Side-chain changes in a minibinder against a DUF1330 domain-containing protein

Target, a DUF1330 domain-containing protein from Pseudomonadota: MPAYMIFIREEPVKNTEKMEDYSAANQANAEGYATRFGIKPLSVYQFTETLEGKEADGVVLLEFPTIEDARGWYESPEYQAAMADRKMAADYRTILFEGL

Starting design, a helical minibinder of 80 residues: SGDTPEERRRKAKLALELAFEKLAEYIKNGSDEDAAIARRVKQGLGFMWSLDSIVAFLQNMRSSPVVEDLKEIAEEVANQ

The predicted pose of the binder on its target:
């Protein structure tokens, strides 16, 4: 079954330099992420409108072939290093879930 | 297109380099609205590594001066 990971950015970026470091690391690793984990970005800060609940600043939605691939990516040394910068840059609610 | 895999990778890197340079100009010198859009576009490009993915990403963004300039950059690089 495919798996999905959604990153909901809850408030505007609080450290733009760290956000840039995170993005650069992801870009340097993006081909490897695709090859090793089958990551497929489905939405990456496209238009977002909050219909109910707390305003969201933006959304990233990633698709993986399996939940194991999604966990593998999230736990990879490369992503863990990048994630340290992401956490300094902004507050996210990150959720892994299965699709049909 | 008749591009080899190596040429496609080179073009993707060039397109990203030129896009980031243009985005930096908007962030530094643009209106508040354009700078905000440019920051969001820069963040979105963090997962894009091929020219095809860059083009698709830009084509699916809402139009703005920032997005249109980047589409032009990607198109020009693609046609080299």
């Amino acid at each position: 079954m495919p798996a999905y990971m959604i990153f909901i950015r809850e408030e505007p970026v609080k450290n733009t330099e760290k956000m840039e470091d995170y993005s650069a690391a992801n870009q340097a690793n993006a081909e490897g992420y695709a090859t090793r984990f089958g990551i497929k970005p489905l939405s990456v800060y496209q238009f977002t409108e909050t219909l109910e609940g707390k305003e969201a600043d933006g959304v990233v939605l990633l698709e993986f072939p399996t939940i194991e691939d999604a966990r593998g990516w999230y736990e990879s040394p490369e992503y863990q290093a990048a994630m340290a910068d992401r956490k300094m840059a902004a507050d996210y609610r990150t959720i892994l879930f299965e699709g049909l | 297109s008749g591009d080899t895999p190596e040429e496609r990778r080179r073009k993707a890197k060039l397109a990203l380099e030129l896009a980031f340079e243009k985005l930096a100009e908007y962030i530094k010198n643009g209106s508040d609205e354009d700078a905000a859009i440019a920051r969001r576009v820069k963040q979105g490009l963090g997962f894009m590594w091929s020219l095809d993915s860059i083009v698709a990403f830009l084509q699916n963004m809402r139009s703005s001066p920032v997005v249109e300039d980047l589409k032009e950059i990607a198109e020009e690089v693609a046609n080299q």

The site combined a helical stretch of the target, including M19, N26, Q27, A30 and E31, with strand and loop residues such as R9, P41, V44 to F47, D57 and L62. The starting design laid its second helix and the following loop against this surface, with further contacts from its first helix and from in and around its third. All structures and effects on binding described here came from a structure prediction model, so they are plausible estimates and not measurements. Each trial was built on, and compared with, the best design up to that point, called the baseline.

Trial 1 made the change F47→W in the binder's second helix, where the phenylalanine had rested against target N26, I39, P41 and L62. Predicted affinity rose sharply, and the variant became the baseline. The tryptophan gave up target I39 but kept the other partners and also reached V44, V60 and W73. Binder F57 gained a contact with target V44, while binder M48 lost a backbone hydrogen bond to target Q27. The larger indole ring probably filled a mostly nonpolar pocket between the target's helices and strands more completely.

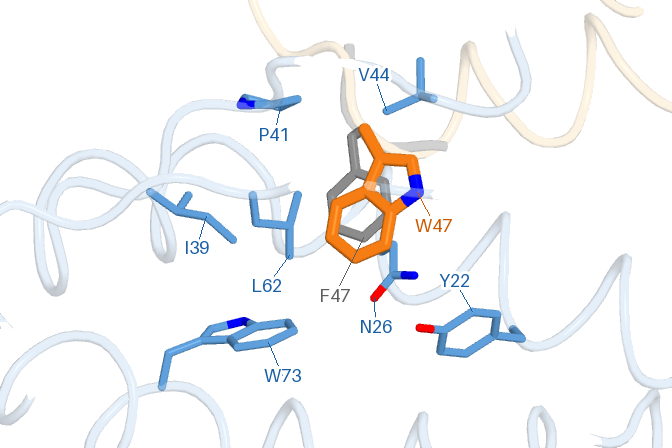
F47→W beside target N26, P41, V44, L62 and W73, with the old side chain in gray, the new one in orange and target residues in blue. These views use one predicted model apiece and draw its polar contacts as dashes; the text follows the consensus of the predictions, so the two can differ.

Trial 2 tested G46→L. This second-helix glycine had formed a backbone-to-backbone hydrogen bond with target Q27. The calculation strongly disfavored the change, and no reliable placement of the binder emerged. Glycine lets two backbones approach closely, and a leucine side chain may have obstructed that approach.

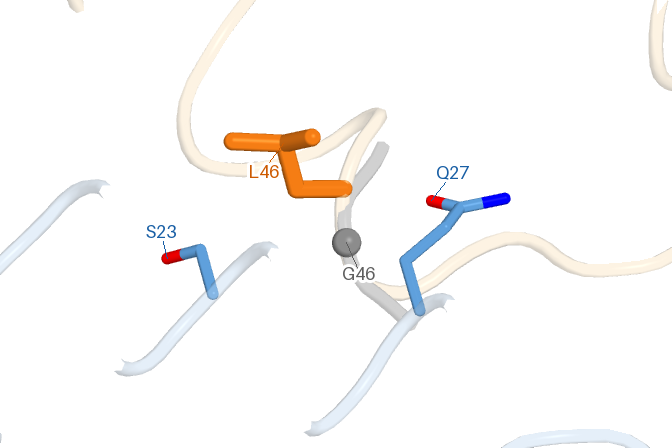
G46→L near target S23 and Q27.

Trial 3 combined Q43→M/L45→K in the second helix. Binder Q43 had hydrogen-bonded to target R9 and lain against M19 and Y45, whereas binder L45 only grazed target Q27. The variant was a much poorer predicted binder, with a position on the target too uncertain to read contacts from. Methionine cannot reproduce the hydrogen bonding of an amide, and lysine adds charge at a formerly nonpolar position. Either could have been responsible.

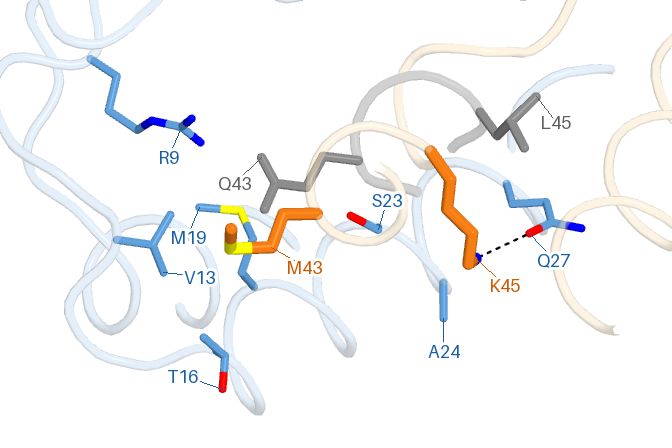
Q43→M/L45→K with target R9, M19, S23 and Q27.

In trial 4 the changes were L16→T/W47→I. Binder L16, in the first helix, had touched target Q27, and binder W47 had occupied the pocket lined by target V44, V60, L62 and W73. Predicted affinity fell steeply, and the model could not settle on a bound arrangement. Replacing the indole with a short, branched side chain was a plausible cause, although the threonine may have contributed.

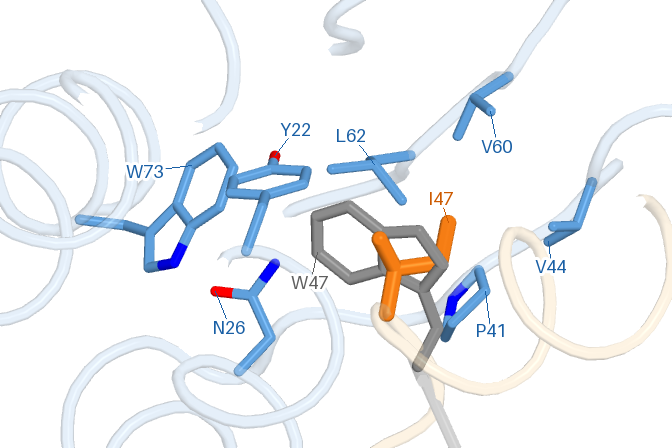
W47→I among target Y22, N26, P41, V44, V60, L62 and W73.

Trial 5 introduced L45→Y alone, at the leucine that lightly brushed target Q27. The predicted effect was strongly negative. Tyrosine made the same marginal contact, so the contacts did not explain the result.

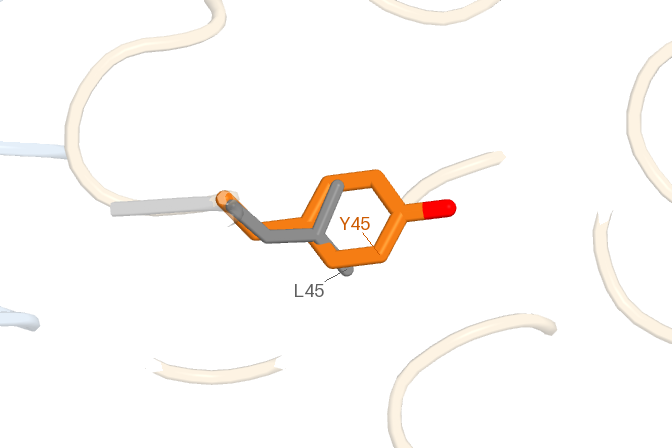
L45→Y, with no target residue close enough to be drawn.

Trial 6 paired W47→F/M61→L, exchanging the pocket tryptophan and a loop methionine that had only skimmed target Q46. This was a far poorer predicted binder than the baseline. The phenylalanine retained just target N26 and P41, and binder F57 lost its contact with target V44. Binder L61 remained as peripheral as the methionine. Read alongside trial 1, the loss most likely came from the less completely filled pocket.

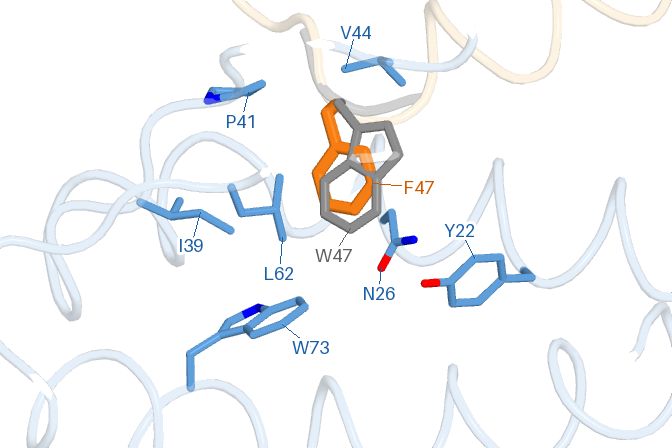
W47→F with target N26, I39, P41, V44, L62 and W73.

Trial 7 altered the loop after the second helix with M48→L/W49→S. The methionine had leaned on target P41, and the tryptophan had covered target A30, E31 and A34. The calculation favored the pair, and both were carried forward. The leucine kept target P41, and the serine still touched A30 and E31. Elsewhere, binder K13 gained a salt bridge to target E31, binder R40 a hydrogen bond to the backbone of target Y45, and binder W47 a contact with target Y22, while binder L16 left target Q27. A less bulky loop may have let the binder seat itself better, but neither change was tested alone.

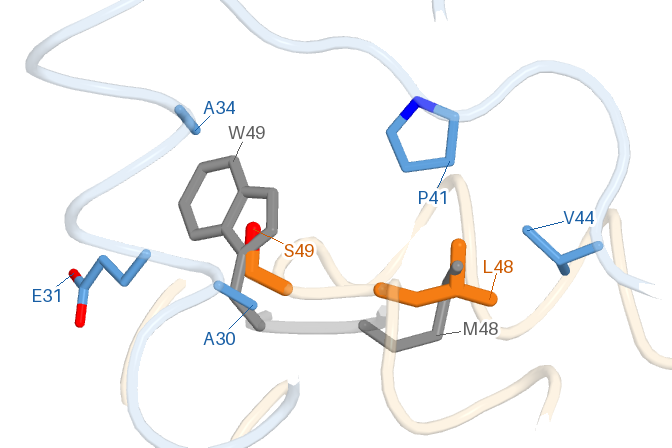
M48→L/W49→S beside target A30, E31, A34, P41 and V44.

Trial 8 replaced two binder arginines, R40→P/R62→A. R40, in the second helix, had formed a salt bridge with target D57, hydrogen-bonded to the backbones of target Y45 and D57, and rested on Y45, all close to the like charge of target R9. Binder R62, in a loop, had lain against target F47. Predicted affinity fell. Neither new residue kept a steady contact with the target. Losing the polar network of R40 was a likely cost, and proline, which has no backbone NH, may also have disturbed the helix, though the two changes were not separated.

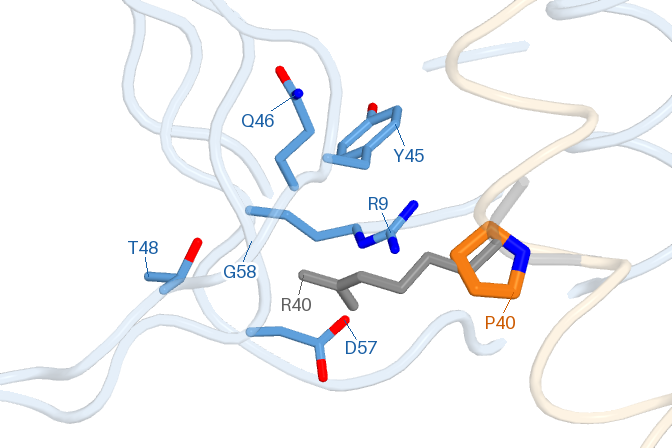
R40→P near target R9, Y45, Q46 and D57.

Trial 9 applied L48→T/M61→N to two loop residues, the first in contact with target P41 and the second scarcely reaching target Q46. The pair was heavily disfavored by the calculation, which gave no dependable model of the complex. Threonine is shorter and more polar than leucine and may have covered the target's proline ring poorly, but an effect of the asparagine could not be excluded.

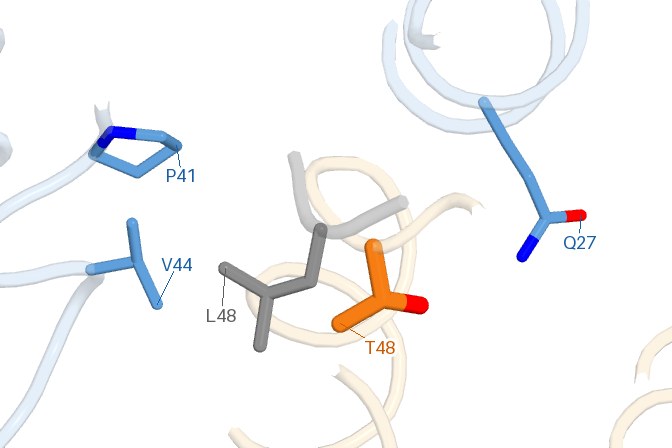
L48→T with target Q27, P41 and V44.

Trial 10 made the single change R62→M at the arginine lying on target F47. Predicted affinity was essentially unchanged, and the baseline was retained. The methionine had no lasting contact with the target, which suggested that the arginine's contact was worth little.

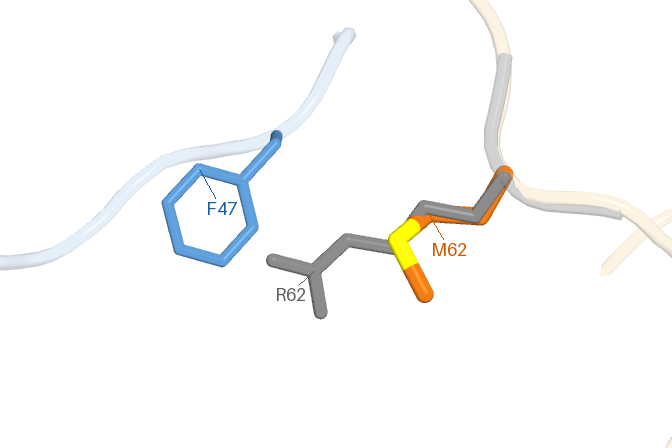
R62→M beside target F47.

Trial 11 tested W47→M. In this baseline the tryptophan touched target Y22, N26, P41, V44, V60, L62 and W73. The predicted effect was negative. Methionine reached target V44 and V60 but none of the others. Its flexible, nonpolar chain could apparently enter the pocket without spanning it as a broad ring did.

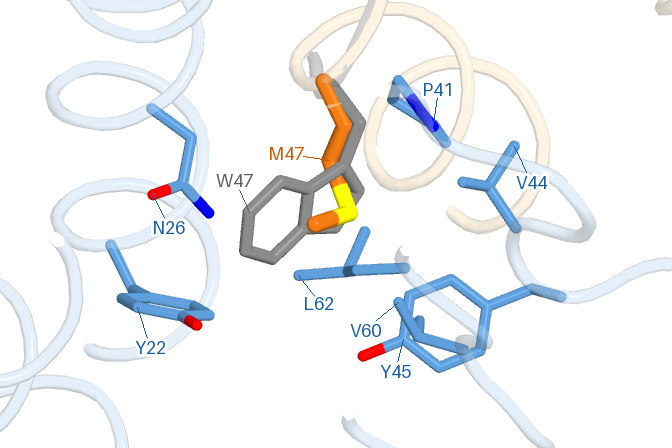
W47→M among target Y22, N26, P41, V44, V60 and L62.

Trial 12 used W47→M/R62→L, changing both the pocket tryptophan and the arginine next to target F47. The result was a poorer predicted binder. Methionine again touched only target V44 and V60, while the leucine lay against target F47. The resemblance to trial 11 pointed to the methionine as the cause, with no evident compensation from the leucine.

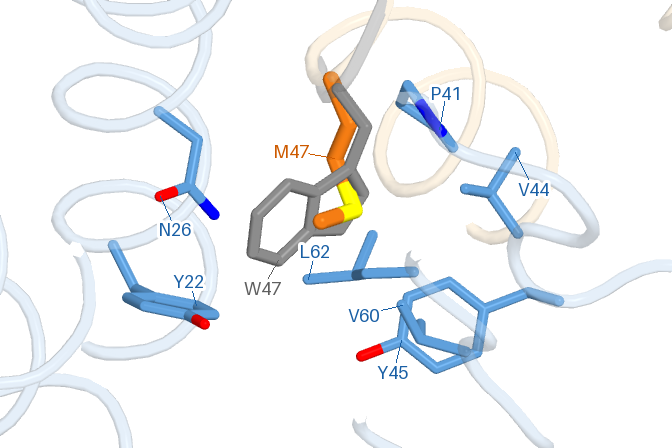
W47→M, from the paired variant, with target Y22, N26, V44, Y45 and V60.

Trial 13 changed adjacent binder residues, W47→N/L48→I, which had respectively filled the pocket and covered target P41. Predicted affinity dropped a long way, and the binder could not be placed with confidence. A small polar amide would be expected to suit the nonpolar pocket badly, and the branching of isoleucine close to the backbone may also have strained the loop.

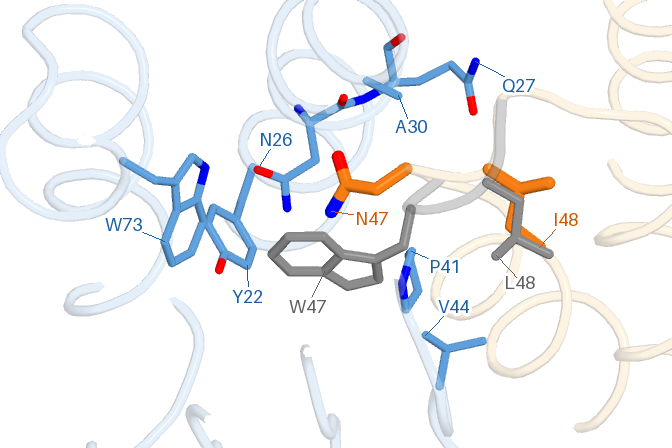
W47→N/L48→I laid onto the earlier design's pose, with target Y22, N26, Q27, P41, V44 and W73.

Trial 14 took R62→L on its own, again replacing the arginine against target F47. The calculation was about neutral, so the arginine stayed. Here the leucine made no persistent contact. Together with trial 10, this marked binder position 62 as tolerant and made R40→P the likelier source of the loss in trial 8.

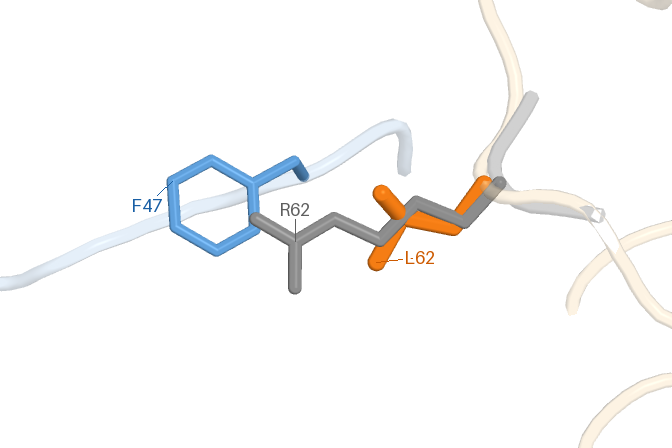
R62→L beside target F47.

Trial 15 made W47→I alone, at the tryptophan that extended to target V44, V60 and W73. The predicted effect was large and negative. Isoleucine touched target N26, Y33, I39 and P41, and binder N60 gained a backbone hydrogen bond to target Q46. Unlike methionine, the isoleucine missed target V44 and V60, which may explain its greater cost. This change could by itself have accounted for the fall in trial 4.

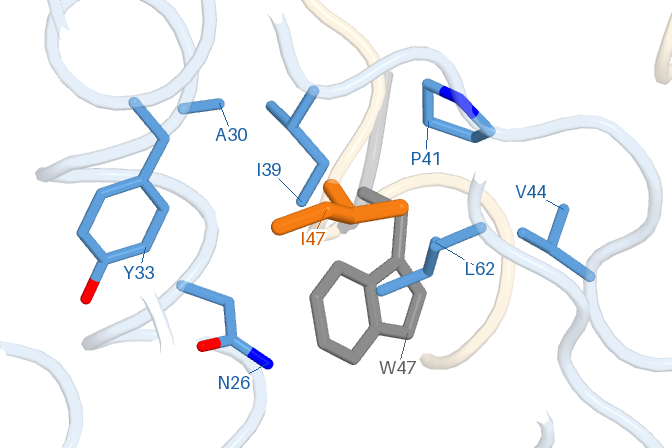
W47→I with target N26, Y33, I39, P41, V44 and L62.

Trial 16 introduced G46→Q at the glycine whose backbone bonded to that of target Q27. The calculation strongly disfavored it. The glutamine hydrogen-bonded to target S23 and N26 and pressed against both of them and Q27, but the bond between the backbones was gone, and binder W47 lost target Y22. As with leucine in trial 2, a side chain here probably held the helices apart, at a cost that the added contacts did not repay.

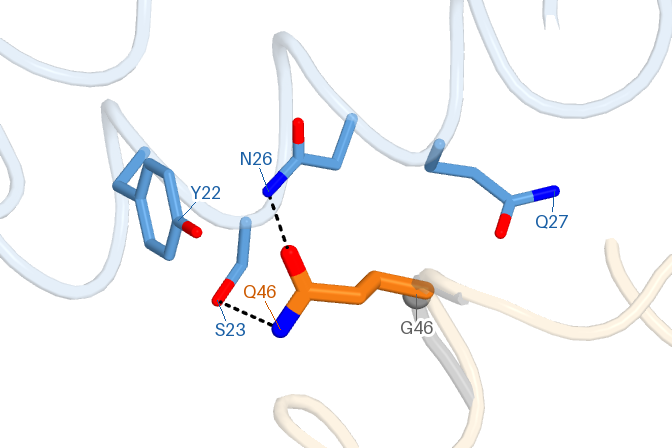
G46→Q near target Y22, S23, N26 and Q27.

Trial 17 combined F20→N/L70→A. Binder F20, in the first helix, had rested on target Q27, while binder L70, in the fourth helix, had no steady contact with the target. Predicted affinity rose, and both changes entered the baseline. The asparagine hydrogen-bonded to target Q27, which also regained its contact with binder L16 and acquired a backbone hydrogen bond with binder L45. The salt bridge from binder K13 to target E31 was lost, and the alanine stayed out of the interface. A polar partner plausibly suited the amide of target Q27 better than a phenyl ring had, although an indirect contribution from L70→A remained possible.

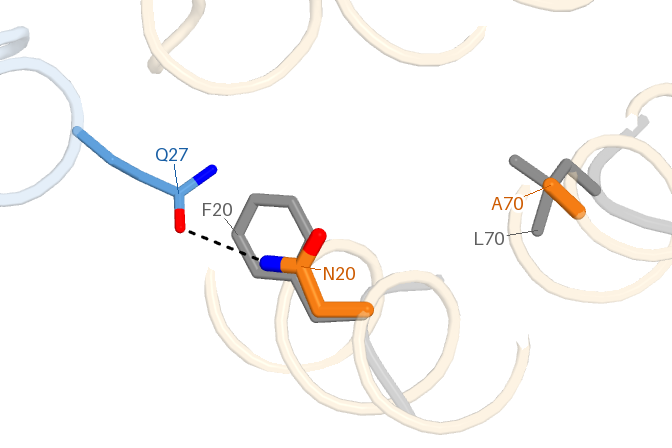
F20→N/L70→A with target Q27.

Trial 18 tested W47→E, where the tryptophan still spanned the pocket from target Y22 and N26 to V60 and W73. The variant was a much poorer predicted binder. Glutamate touched only target V44 and V60. Binder L48 picked up target V44, but binder L16 lost target Q27 and binder S49 lost target E31. Methionine had made the same pocket contacts at a smaller cost on the previous baseline, so burying a negative charge among nonpolar residues probably added to the penalty.

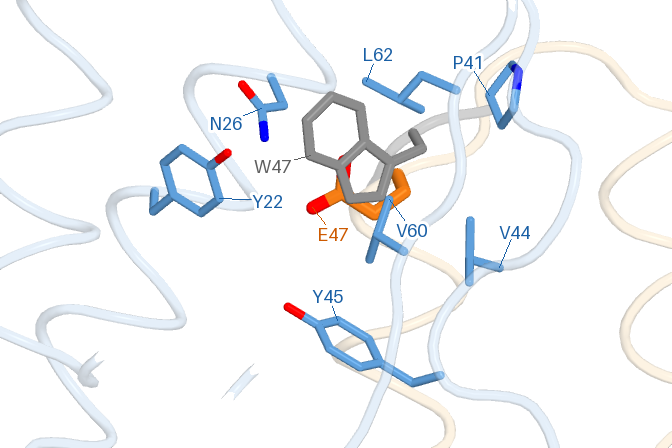
W47→E among target Y22, N26, P41, V44, V60 and L62.

The best design overall was the one from trial 17. It carried F20→N/F47→W/M48→L/W49→S/L70→A and was a far better predicted binder than the starting design, with a confidently modelled interface.

Final design: SGDTPEERRRKAKLALELANEKLAEYIKNGSDEDAAIARRVKQGLGWLSSLDSIVAFLQNMRSSPVVEDAKEIAEEVANQ

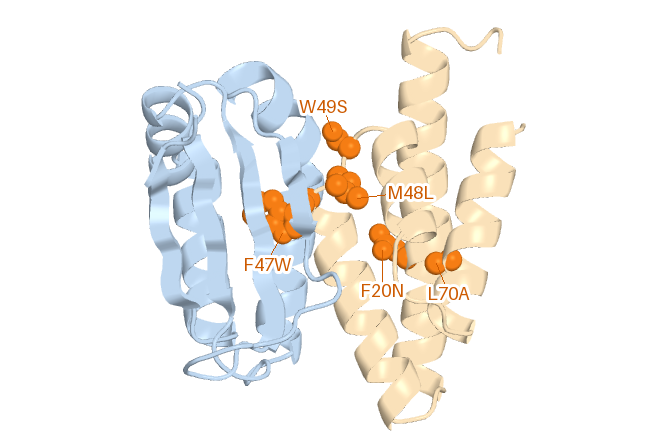
The whole final complex, with the target in pale blue, the binder in pale orange and the side chains that differ from the start as orange spheres.

Against this target, the predictions most clearly favored tryptophan at binder position 47, filling the pocket formed by target Y22, N26, P41, V44, V60, L62 and W73. Every alternative tried there did worse, with methionine costing least. Beside it they favored glycine at position 46, whose backbone bonded to target Q27. They also favored leucine at 48 over target P41 together with a small serine at 49, and an asparagine at 20 to hydrogen-bond with target Q27, tested only alongside alanine at 70.

The best design also kept polar side chains at binder R40, bonded to the backbones of target Y45 and D57, and at binder Q43, bonded to target R9, although the evidence for both came from paired changes. Leucine was preferred to tyrosine at binder position 45 despite its light contact, whereas position 62 accepted arginine, methionine or leucine. The predictions argued against smaller, polar or charged residues at 47, against bulky side chains at 46 even when they added contacts, and probably against proline at 40.